The target was the pyocin activator protein PrtN, from Neisseriaceae.

Target sequence: MKHQYLDDKPTTAFILTMRYNSPYVLLDKVLQDYLPHINPKTAYQKANSQELPFPVFKADKNSNKSKFIVRITDLAKWLDNCAQDAEDEWKKVNE

Starting antibody Fv, with heavy (H:) and light (L:) chains each numbered sequentially: VH: EVQLVQSGAEVKKPGSSVKVSCKASGGTLRNYKISWVRQAPGQGLEWMGAINVTFGTTNYAQKFQGRVTITADESTSTAYMELSSLRSEDTAVYYCARSYPLRSEFDYWGQGTLVTVSS VL: NFMLTQPHSVSESPGKTVTISCTRSSGSIDDNFLQWYQQRPGSAPTTVIYEDDKRPSGVPDRFSGSIDSSSNSASLTISGLKTEDEADYYCQSFDTSLRFRVFGGGTKLTVL

Predicted starting complex, target first:
């Protein structure tokens, strides 16, 4: 049981994959869960310009009906970086 | 409080390469994009390309595709732009500029680096 | 690919109002957000308008941005002109297909 405390934590990507039951998730769901304050029209304009904080893509690149999709590992990387930024700022204020 | 500090002016011969650095102090490049924008003497602003620092992905303007390479080192909070096969028309001030992907504007600009290409 | 066309220069007297136009050559100006930058001689640009009509903190409310879909153009309006507003102004938007930033040619504002 001793080594469980050192390296047993599941990765963010693993947890998010279990949450969404897929290695991929629709951008609409990501917006709902993590960026609910952003107007969907604004988010789609930014998706078209690749100006979201993570890469997005469409399964059918040539269809306006195709939805934007996010790879879970990219979502996890972004969230972990946000958490690291917050930790760095917390340390700066608290020495 | 965030500053983007660029490397100093350079004088180069045609056919050579230049590499300009852009270091963030008082802030981070994590989760940001760094763009490179140049301005020839008496001319307007011209976007050259950008890097998403987190993902290492780059996008270059068509004009510079094949001649420009943009990189970043997150551990040193430094981005780089290398322009090869220099010509006299590449003489310009080269700026780095930071943007957060959820925002459309640049929030900080470097002071600019004059690159002079002369025979 | 599209271009953003600005007048080469505009001038107006202190206290008056000036409007600088920015016209998109193809595709709709509504497809992408538009920014305005101010550049004083010898200095890096600074943002005065972002996402069509928003001002960064510290930019006076006499600066305003607008979009006119029917003329496929954007406008930067500066009211109560001051001599310190004398600068070059650039509009900037995005090319969706190439995912790259497009600057207008720039407008030199002279305050007489």
């Amino acid at each position: 049981m001793k080594h469980q405390y050192l390296d047993d934590k599941p990765t963010t990507a693993f947890i998010l994959t279990m949450r969404y039951n897929s290695p991929y998730v629709l951008l609409d769901k990501v917006l709902q869960d993590y960026l609910p304050h952003i107007n969907p029209k604004t988010a789609y304009q930014k998706a078209n310009s690749q100006e979201l904080p993570f890469p997005v893509f469409k399964a059918d690149k040539n269809s306006n009906k195709s939805k934007f999709i996010v790879r879970i590992t990219d979502l996890a990387k972004w969230l972990d970086n946000c958490a690291q930024d917050a930790e760095d700022e917390w340390k700066k204020v608290n020495e | 409080e965030v500053q983007l500090v660029q490397s100093g002016a350079e004088v180069k011969k045609p056919g050579s390469s230049v590499k300009v650095s852009c270091k963030a102090s008082g802030g981070t490049l994590r989760n940001y994009k760094i763009s490179w924008v140049r301005q020839a003497p008496g001319q307007g602003l011209e976007w050259m390309g950008a890097i998403n620092v987190t993902f290492g992905t780059t996008n270059y303007a068509q004009k510079f595709q094949g001649r420009v390479t943009i990189t970043a080192d997150e551990s040193t909070s430094t981005a780089y732009m290398e322009l090869s096969s220099l010509r006299s028309e590449d003489t310009a001030v080269y700026y780095c500029a930071r943007s957060y992907p959820l925002r459309s504007e640049f929030d900080y600009w470097g002071q600019g680096t004059l690159v002079t290409v002369s025979s | 690919n599209f271009m953003l066309t600005q007048p080469h220069s505009v001038s107006e007297s202190p206290g008056k109002t000036v409007t600088i136009s920015c016209t998109r050559s193809s595709g709709s100006i509504d497809d992408n957000f538009l920014q305005w930058y101010q550049q004083r001689p010898g200095s890096a640009p600074t943002t005065v308008i972002y996402e069509d009509d928003k001002r960064p903190s510290g930019v006076p409310d006499r600066f305003s941005g607008s979009i006119d879909s029917s003329s496929n153009s954007a406008s930067l309006t500066i009211s109560g002109l001051k001599t310190e507003d004398e600068a070059d102004y650039y509009c900037q938007s995005f090319d969706t297909s190439l995912r790259f930033r497009v600057f207008g040619g720039g407008t030199k504002l002279t305050v007489l």

All structures, and the binding effects judged from them, were computed rather than measured.

## Candidate 1: Arginine to lysine in CDR-L3

L:R99K ranked about level with the starting design and was not kept. L:Arg99 had rested against target Gln50, whereas the shorter lysine only grazed target Asn48, Ser49 and Gln50. Elsewhere, hydrogen bonds appeared from H:Asn31 to target Asn81 and from the L:Asp31 backbone to target Gln45. Either these offset the lost packing, or the arginine had contributed little.

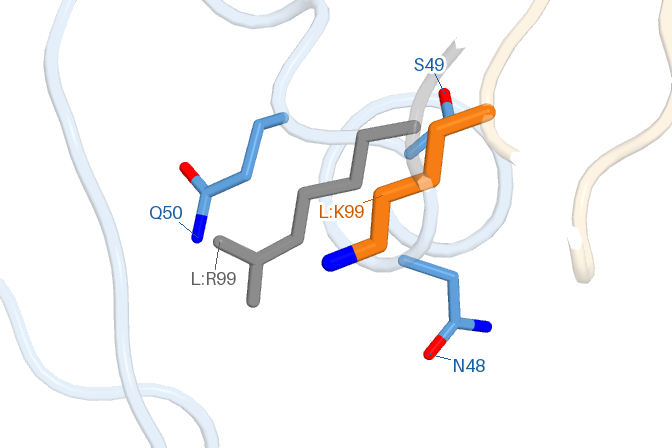
L:R99K beside target Asn48, Ser49 and Gln50, with the old side chain gray, the new one orange and target residues blue. Only one of the repeated predictions is pictured each time, with dashes for its possible hydrogen bonds; only those that persist from model to model count as bonds in the text.

## Candidate 2: CDR-H1 and CDR-H2

With H:G26P and H:F55N, the antibody was predicted to bind far more weakly than the starting design. H:Gly26 had only brushed target Lys92, but the ring of H:Phe55 had lain against target Phe54, Pro55, Asp74 and Lys77. The new complex could not be modelled reliably. A small polar amide would cover that patch poorly, although proline may also have strained CDR-H1.

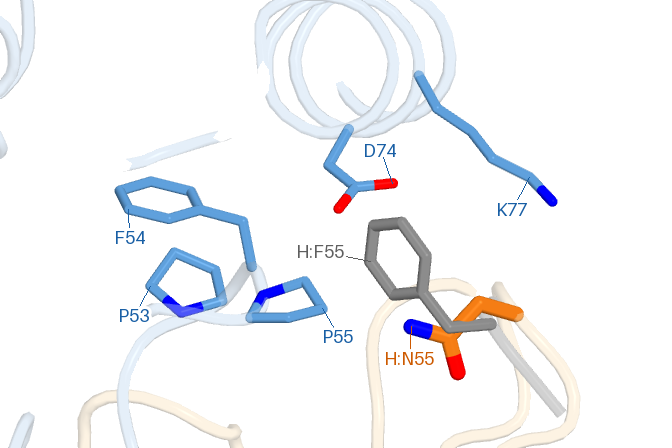
H:F55N laid onto the earlier pose, near target Phe54, Pro55, Asp74 and Lys77.

## Candidate 3: Leucine to glutamine in CDR-H3

H:L102Q alone scored far below the starting design. The leucine side chain had nestled against target Leu35, Ile38 and Pro53, while its backbone hydrogen-bonded to target Lys46 and to the backbone of target Glu51. No dependable binding geometry emerged with glutamine. Since it could in principle make the same backbone bonds, the likely cost was placing a polar amide among nonpolar groups.

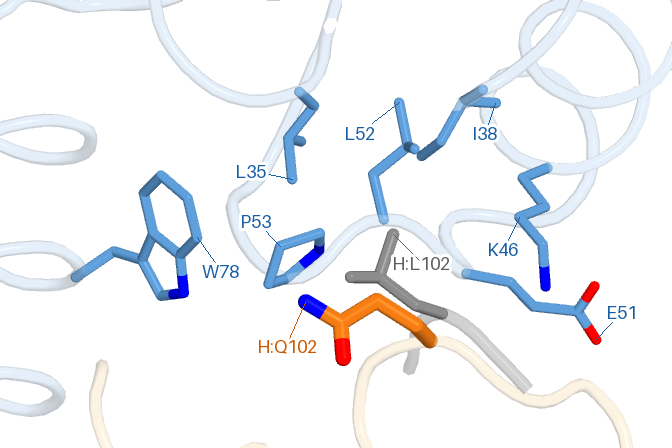
H:L102Q among target Leu35, Ile38, Lys46, Glu51 and Pro53.

## Candidate 4: CDR-H2 and the light chain

The combination of H:N52D, H:T54S, L:D53N and L:F100E ranked higher than the start and became the best design so far. In CDR-H2, H:Ser54 gave up threonine's packing against target Lys77, but kept the backbone hydrogen bond to that residue and the hydrogen bond to target Asn81. The hydroxyl thus seemed more useful than the methyl group.

The other positions, in CDR-H2, CDR-L2 and CDR-L3, made no lasting contact before or after. The contacts did not explain the gain, and all four changes were carried forward together.

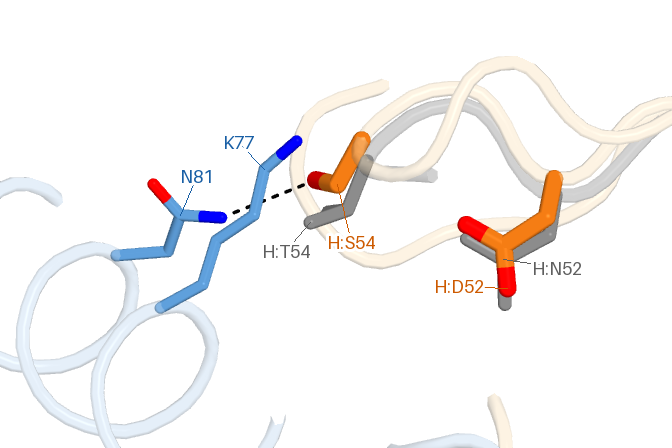
H:T54S and H:N52D, with target Lys77 and Asn81.

## Candidate 5: Serine and isoleucine in the heavy chain

Pairing H:F55S with H:L102I greatly underperformed the best design so far in silico. The antibody's placement became uncertain. Serine removed the ring that had covered target Phe54 and Pro55, while isoleucine altered the branching of the side chain that had met target Leu35, Ile38 and Pro53. Either could have spoiled the fit, so tolerance for isoleucine alone remained unknown.

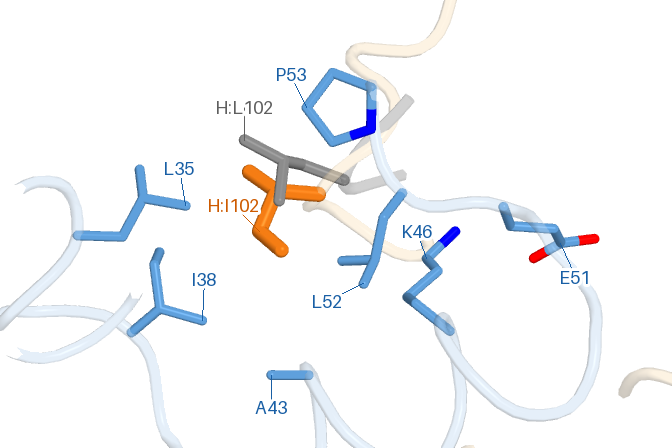
H:L102I near target Leu35, Ile38, Leu52 and Pro53.

## Candidate 6: CDR-H1, CDR-H3 and CDR-L1

By the model, a candidate carrying H:K33H, H:P101W, L:D30T and L:F33N was much less likely to bind than the best design so far. H:Lys33 had formed a salt bridge with target Glu51 and a hydrogen bond to the target Gln50 backbone, and H:Pro101 had sat against target Leu52 and Pro53. The L:Asp30 backbone had bonded to target Gln45, while L:Phe33 covered target Thr42, Gln45 and Lys46. With no trustworthy new structure, lost charge, added bulk and lost aromatic packing all remained possible causes.

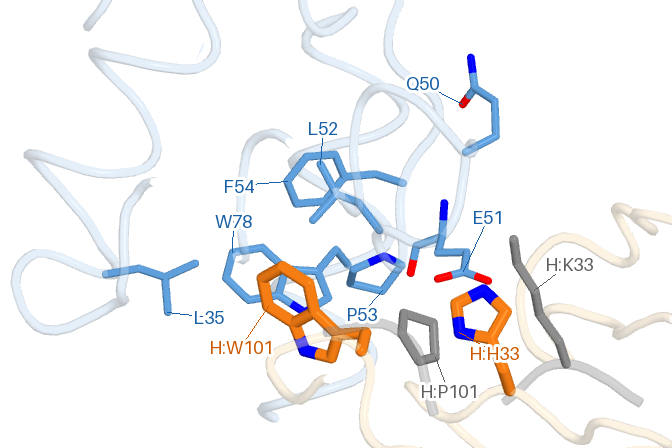
H:P101W and H:K33H, with target Gln50, Glu51, Leu52, Pro53 and Trp78.

## Candidate 7: Either side of H:Leu102

H:P101G with H:R103F ranked far lower than the best design so far. The proline had touched target Leu52 and Pro53, whereas H:Arg103 had only skimmed target Lys46 and Glu51. The prediction did not settle on a binding mode. Exchanging rigid proline for flexible glycine may have loosened the CDR-H3 segment that presented H:Leu102, though the new phenylalanine could also have interfered.

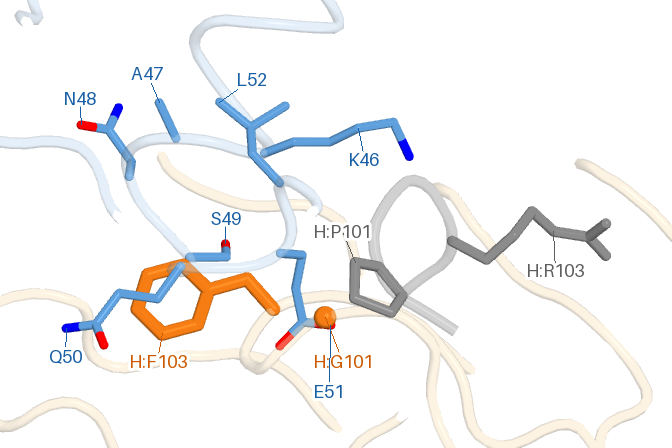
H:P101G and H:R103F laid onto the earlier pose, beside target Lys46, Glu51 and Leu52.

## Candidate 8: Lysine to tyrosine in CDR-H1

The single change H:K33Y gave a candidate predicted to bind much more weakly than the best design so far. Lysine's slender, charged side chain had reached both target Glu51 and the target Gln50 backbone. Tyrosine's contacts could not be assigned with confidence, but its bulky, neutral ring probably suited this polar site poorly.

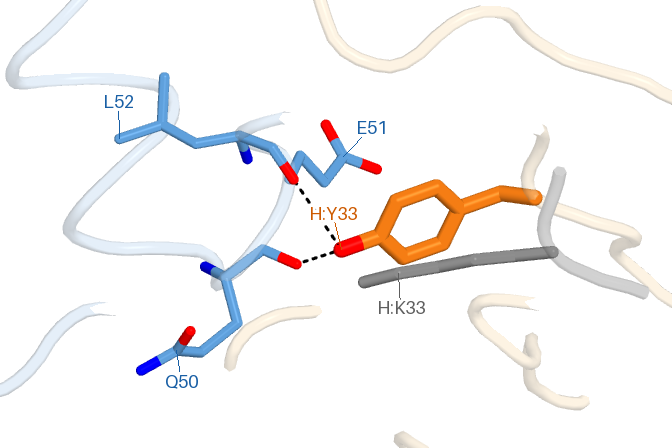
H:K33Y next to target Gln50, Glu51 and Leu52.

## Candidate 9: Tyrosine to lysine in CDR-H3

H:Y100K outperformed the best design so far in silico and was carried forward. Neither residue made a persistent contact with the target, but the surrounding interface shifted. H:Leu102 exchanged its contact with target Leu35 for one with target Leu52, and H:Ser104 gained a hydrogen bond to target Glu51. Meanwhile, H:Arg30 lost its packing against target Gln84, and H:Lys33 lost its salt bridge to target Glu51.

The benefit was presumably indirect, through loop shape or overall charge. It also suggested that the salt bridge alone did not account for the importance of H:Lys33.

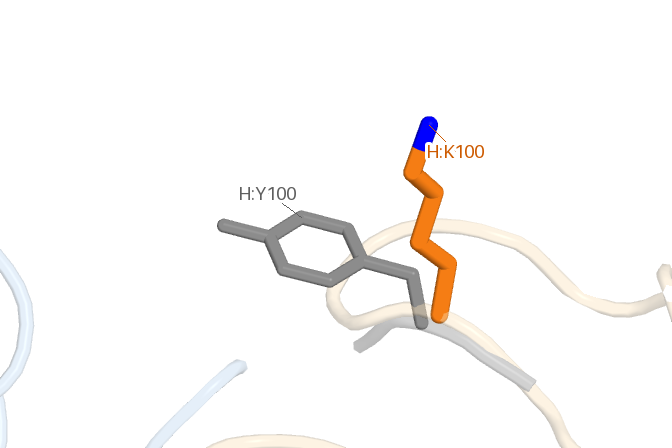
H:Y100K, with no target residue close enough to be drawn.

## Candidate 10: Arginine to leucine in CDR-H1

H:R30L scored below the best design so far. The arginine had leaned on target Asn81 and formed salt bridges with Asp85 and Asp88 on the same target helix, whereas leucine made no stable contact. That acidic face appeared to reward a long, positively charged side chain.

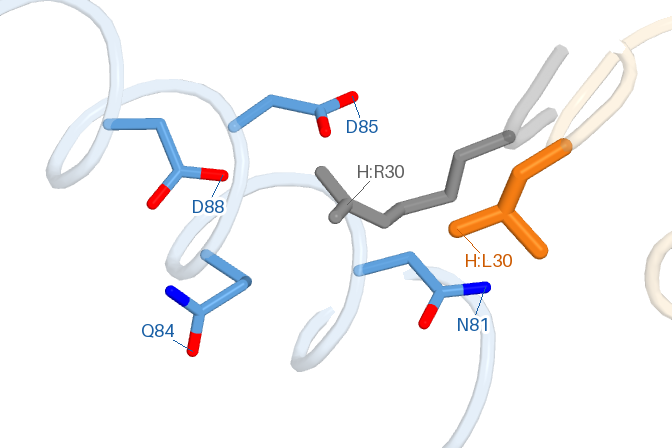
H:R30L opposite target Asn81, Gln84, Asp85 and Asp88.

## Candidate 11: Changes across both chains

Together, H:R30K, H:L102Q, H:S104Y and L:F33M ranked far lower than the best design so far. No credible complex was obtained. The glutamine, already damaging alone, replaced a leucine that had engaged target Ile38, Leu52 and Pro53, and may have sufficed to explain the result. Little could therefore be learned about lysine at the acidic helix, tyrosine in place of the serine bonded to target Glu51, or methionine in place of the CDR-L1 ring.

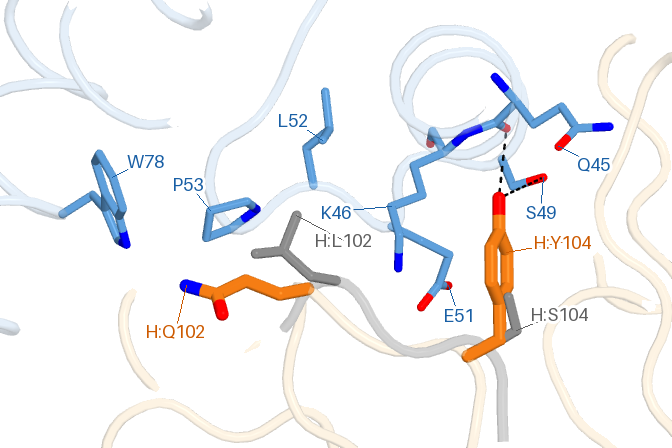
H:L102Q and H:S104Y, with target Lys46, Glu51, Leu52 and Pro53.

## Candidate 12: CDR-H3 and CDR-L1

With H:P101Y and L:D30G, the antibody was predicted to bind more tightly than the best design so far, and both changes were kept. H:Pro101 had by then touched only target Pro53. Tyrosine preserved that contact and also reached target Trp78. L:Gly30 retained the hydrogen bond to target Gln45, which ran through the backbone and needed no side chain. The added aromatic packing was a plausible source of the gain, but neither change was tested alone.

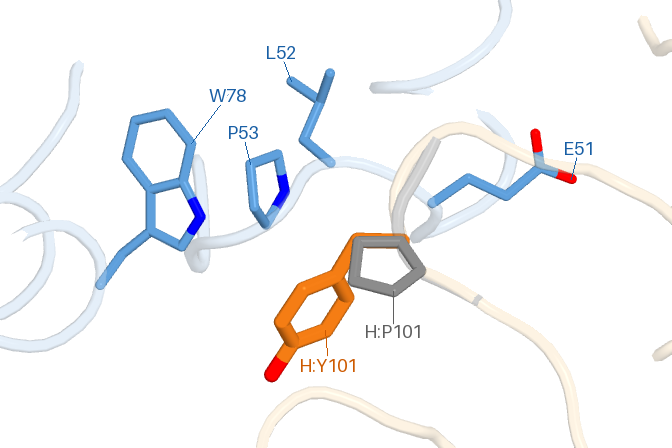
H:P101Y beside target Glu51, Leu52, Pro53 and Trp78.

## Candidate 13: Adjacent residues in CDR-H3

H:L102P and H:R103W made binding much less likely, by the model, than for the best design so far. The resulting geometry was unreliable. Proline lacked both leucine's reach toward target Ile38, Leu52 and Pro53 and an amide hydrogen, so it may have disrupted the backbone pairing with target Glu51 as well as the packing. The effect of tryptophan in place of the lightly engaged H:Arg103 could not be separated.

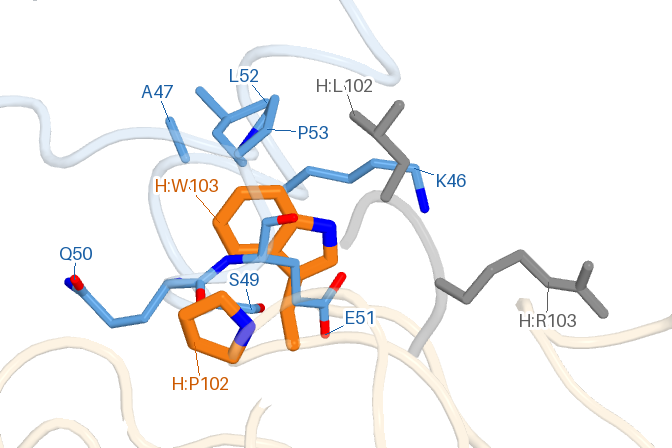
H:L102P and H:R103W laid onto the earlier pose, near target Lys46, Glu51, Leu52 and Pro53.

## Candidate 14: Glutamine in a new background

H:L102Q, now alongside H:Lys100 and H:Tyr101, scored far below the best design so far. As in candidate 3, the antibody could not be placed with confidence. The neighbouring tyrosine apparently did not compensate for losing leucine's nonpolar contact with target Ile38, Leu52 and Pro53.

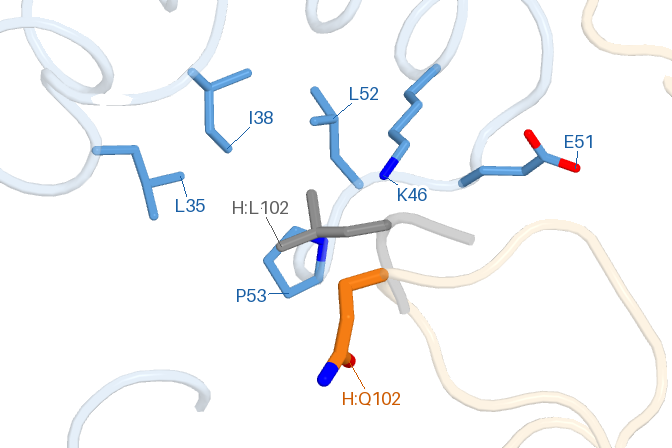
H:L102Q with target Leu35, Ile38, Leu52 and Pro53.

## Candidate 15: Tyrosine to leucine in CDR-H3

In silico, H:Y101L underperformed the best design so far by a wide margin. Tyrosine had spanned target Pro53 and Trp78, and leucine yielded no convincing arrangement. Hydrophobicity alone therefore seemed insufficient here. Proline may have served through its rigidity and tyrosine through its flat ring, while leucine offered neither. Tryptophan had been tried only among other changes, in a candidate that fared poorly, so no general preference for aromatics could be inferred.

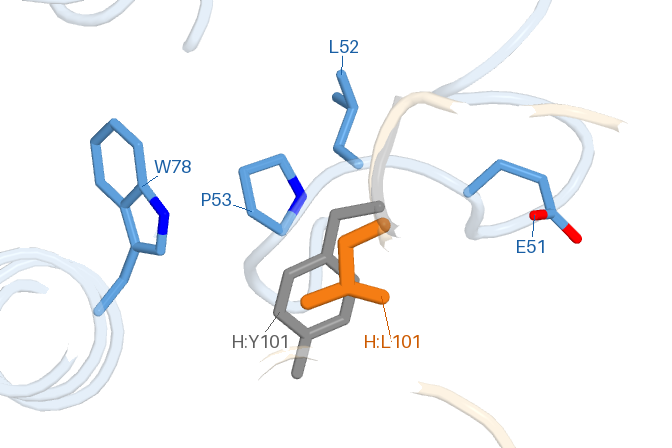
H:Y101L near target Glu51, Leu52, Pro53 and Trp78.

## Candidate 16: Changes in four loops

A candidate combining H:F55H, H:S104K, L:E51W and L:F94S was predicted to bind far more weakly than the best design so far. H:Phe55 had covered the patch around target Phe54 and Pro55, and H:Ser104 had bonded to target Glu51. In CDR-L2, L:Glu51 had formed a salt bridge with target Lys46, while L:Phe94 in CDR-L3 lay along target Asn48, Ser49 and Gln50. Each change put an interaction at risk, and the new complex was too uncertain to show which mattered most.

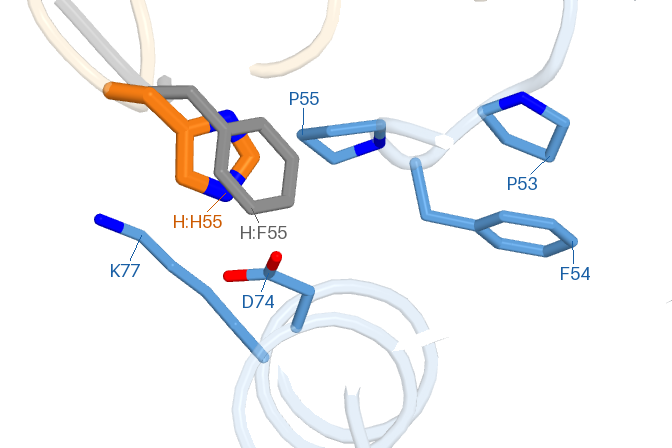
H:F55H laid onto the earlier pose, beside target Phe54, Pro55, Asp74 and Lys77.

## What the predictions favored

Candidate 12 was the best design overall, ranking far higher than the start with a confidently predicted interface. It carried H:N52D, H:T54S, H:Y100K, H:P101Y, L:D30G, L:D53N and L:F100E.

Final sequence: VH: EVQLVQSGAEVKKPGSSVKVSCKASGGTLRNYKISWVRQAPGQGLEWMGAIDVSFGTTNYAQKFQGRVTITADESTSTAYMELSSLRSEDTAVYYCARSKYLRSEFDYWGQGTLVTVSS VL: NFMLTQPHSVSESPGKTVTISCTRSSGSIGDNFLQWYQQRPGSAPTTVIYEDNKRPSGVPDRFSGSIDSSSNSASLTISGLKTEDEADYYCQSFDTSLRERVFGGGTKLTVL

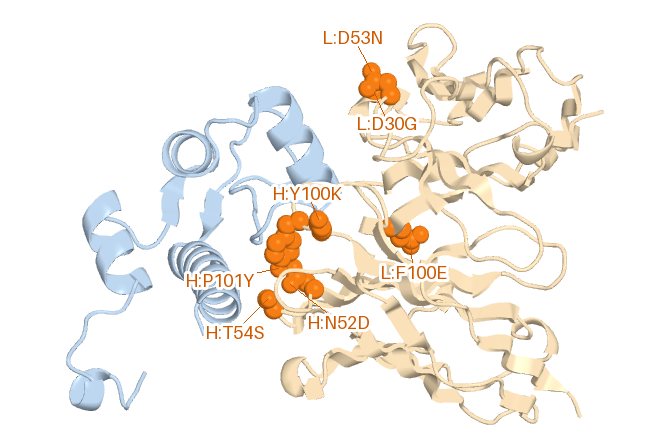
The whole final complex, with the target pale blue, the binder pale orange and side chains that differ from the start as orange spheres.

The predictions favored a CDR-H3 that presented leucine at H:102 to target Ile38, Leu52 and Pro53, with its backbone free to bond to target Lys46 and Glu51. Beside it they favored tyrosine at H:101, against target Pro53 and Trp78, and lysine over tyrosine at the noncontacting H:100. In CDR-H1 they preferred long, positive side chains: H:Arg30 facing target Asp85 and Asp88, and H:Lys33 reaching the target Gln50 backbone.

Other preferences were less certain, resting on combined changes. These included phenylalanines at H:55, L:33 and L:94 for packing, small hydroxyl side chains at H:54 and H:104 for hydrogen bonds, and an acid at L:51 opposite target Lys46.

The substitutions most clearly disfavored were polar glutamine at H:102, aliphatic leucine at H:101, bulky tyrosine at H:33 and, less severely, uncharged leucine at H:30. The designs that advanced all left H:Arg30, H:Lys33, H:Phe55 and H:Leu102 in place and varied the residues around them.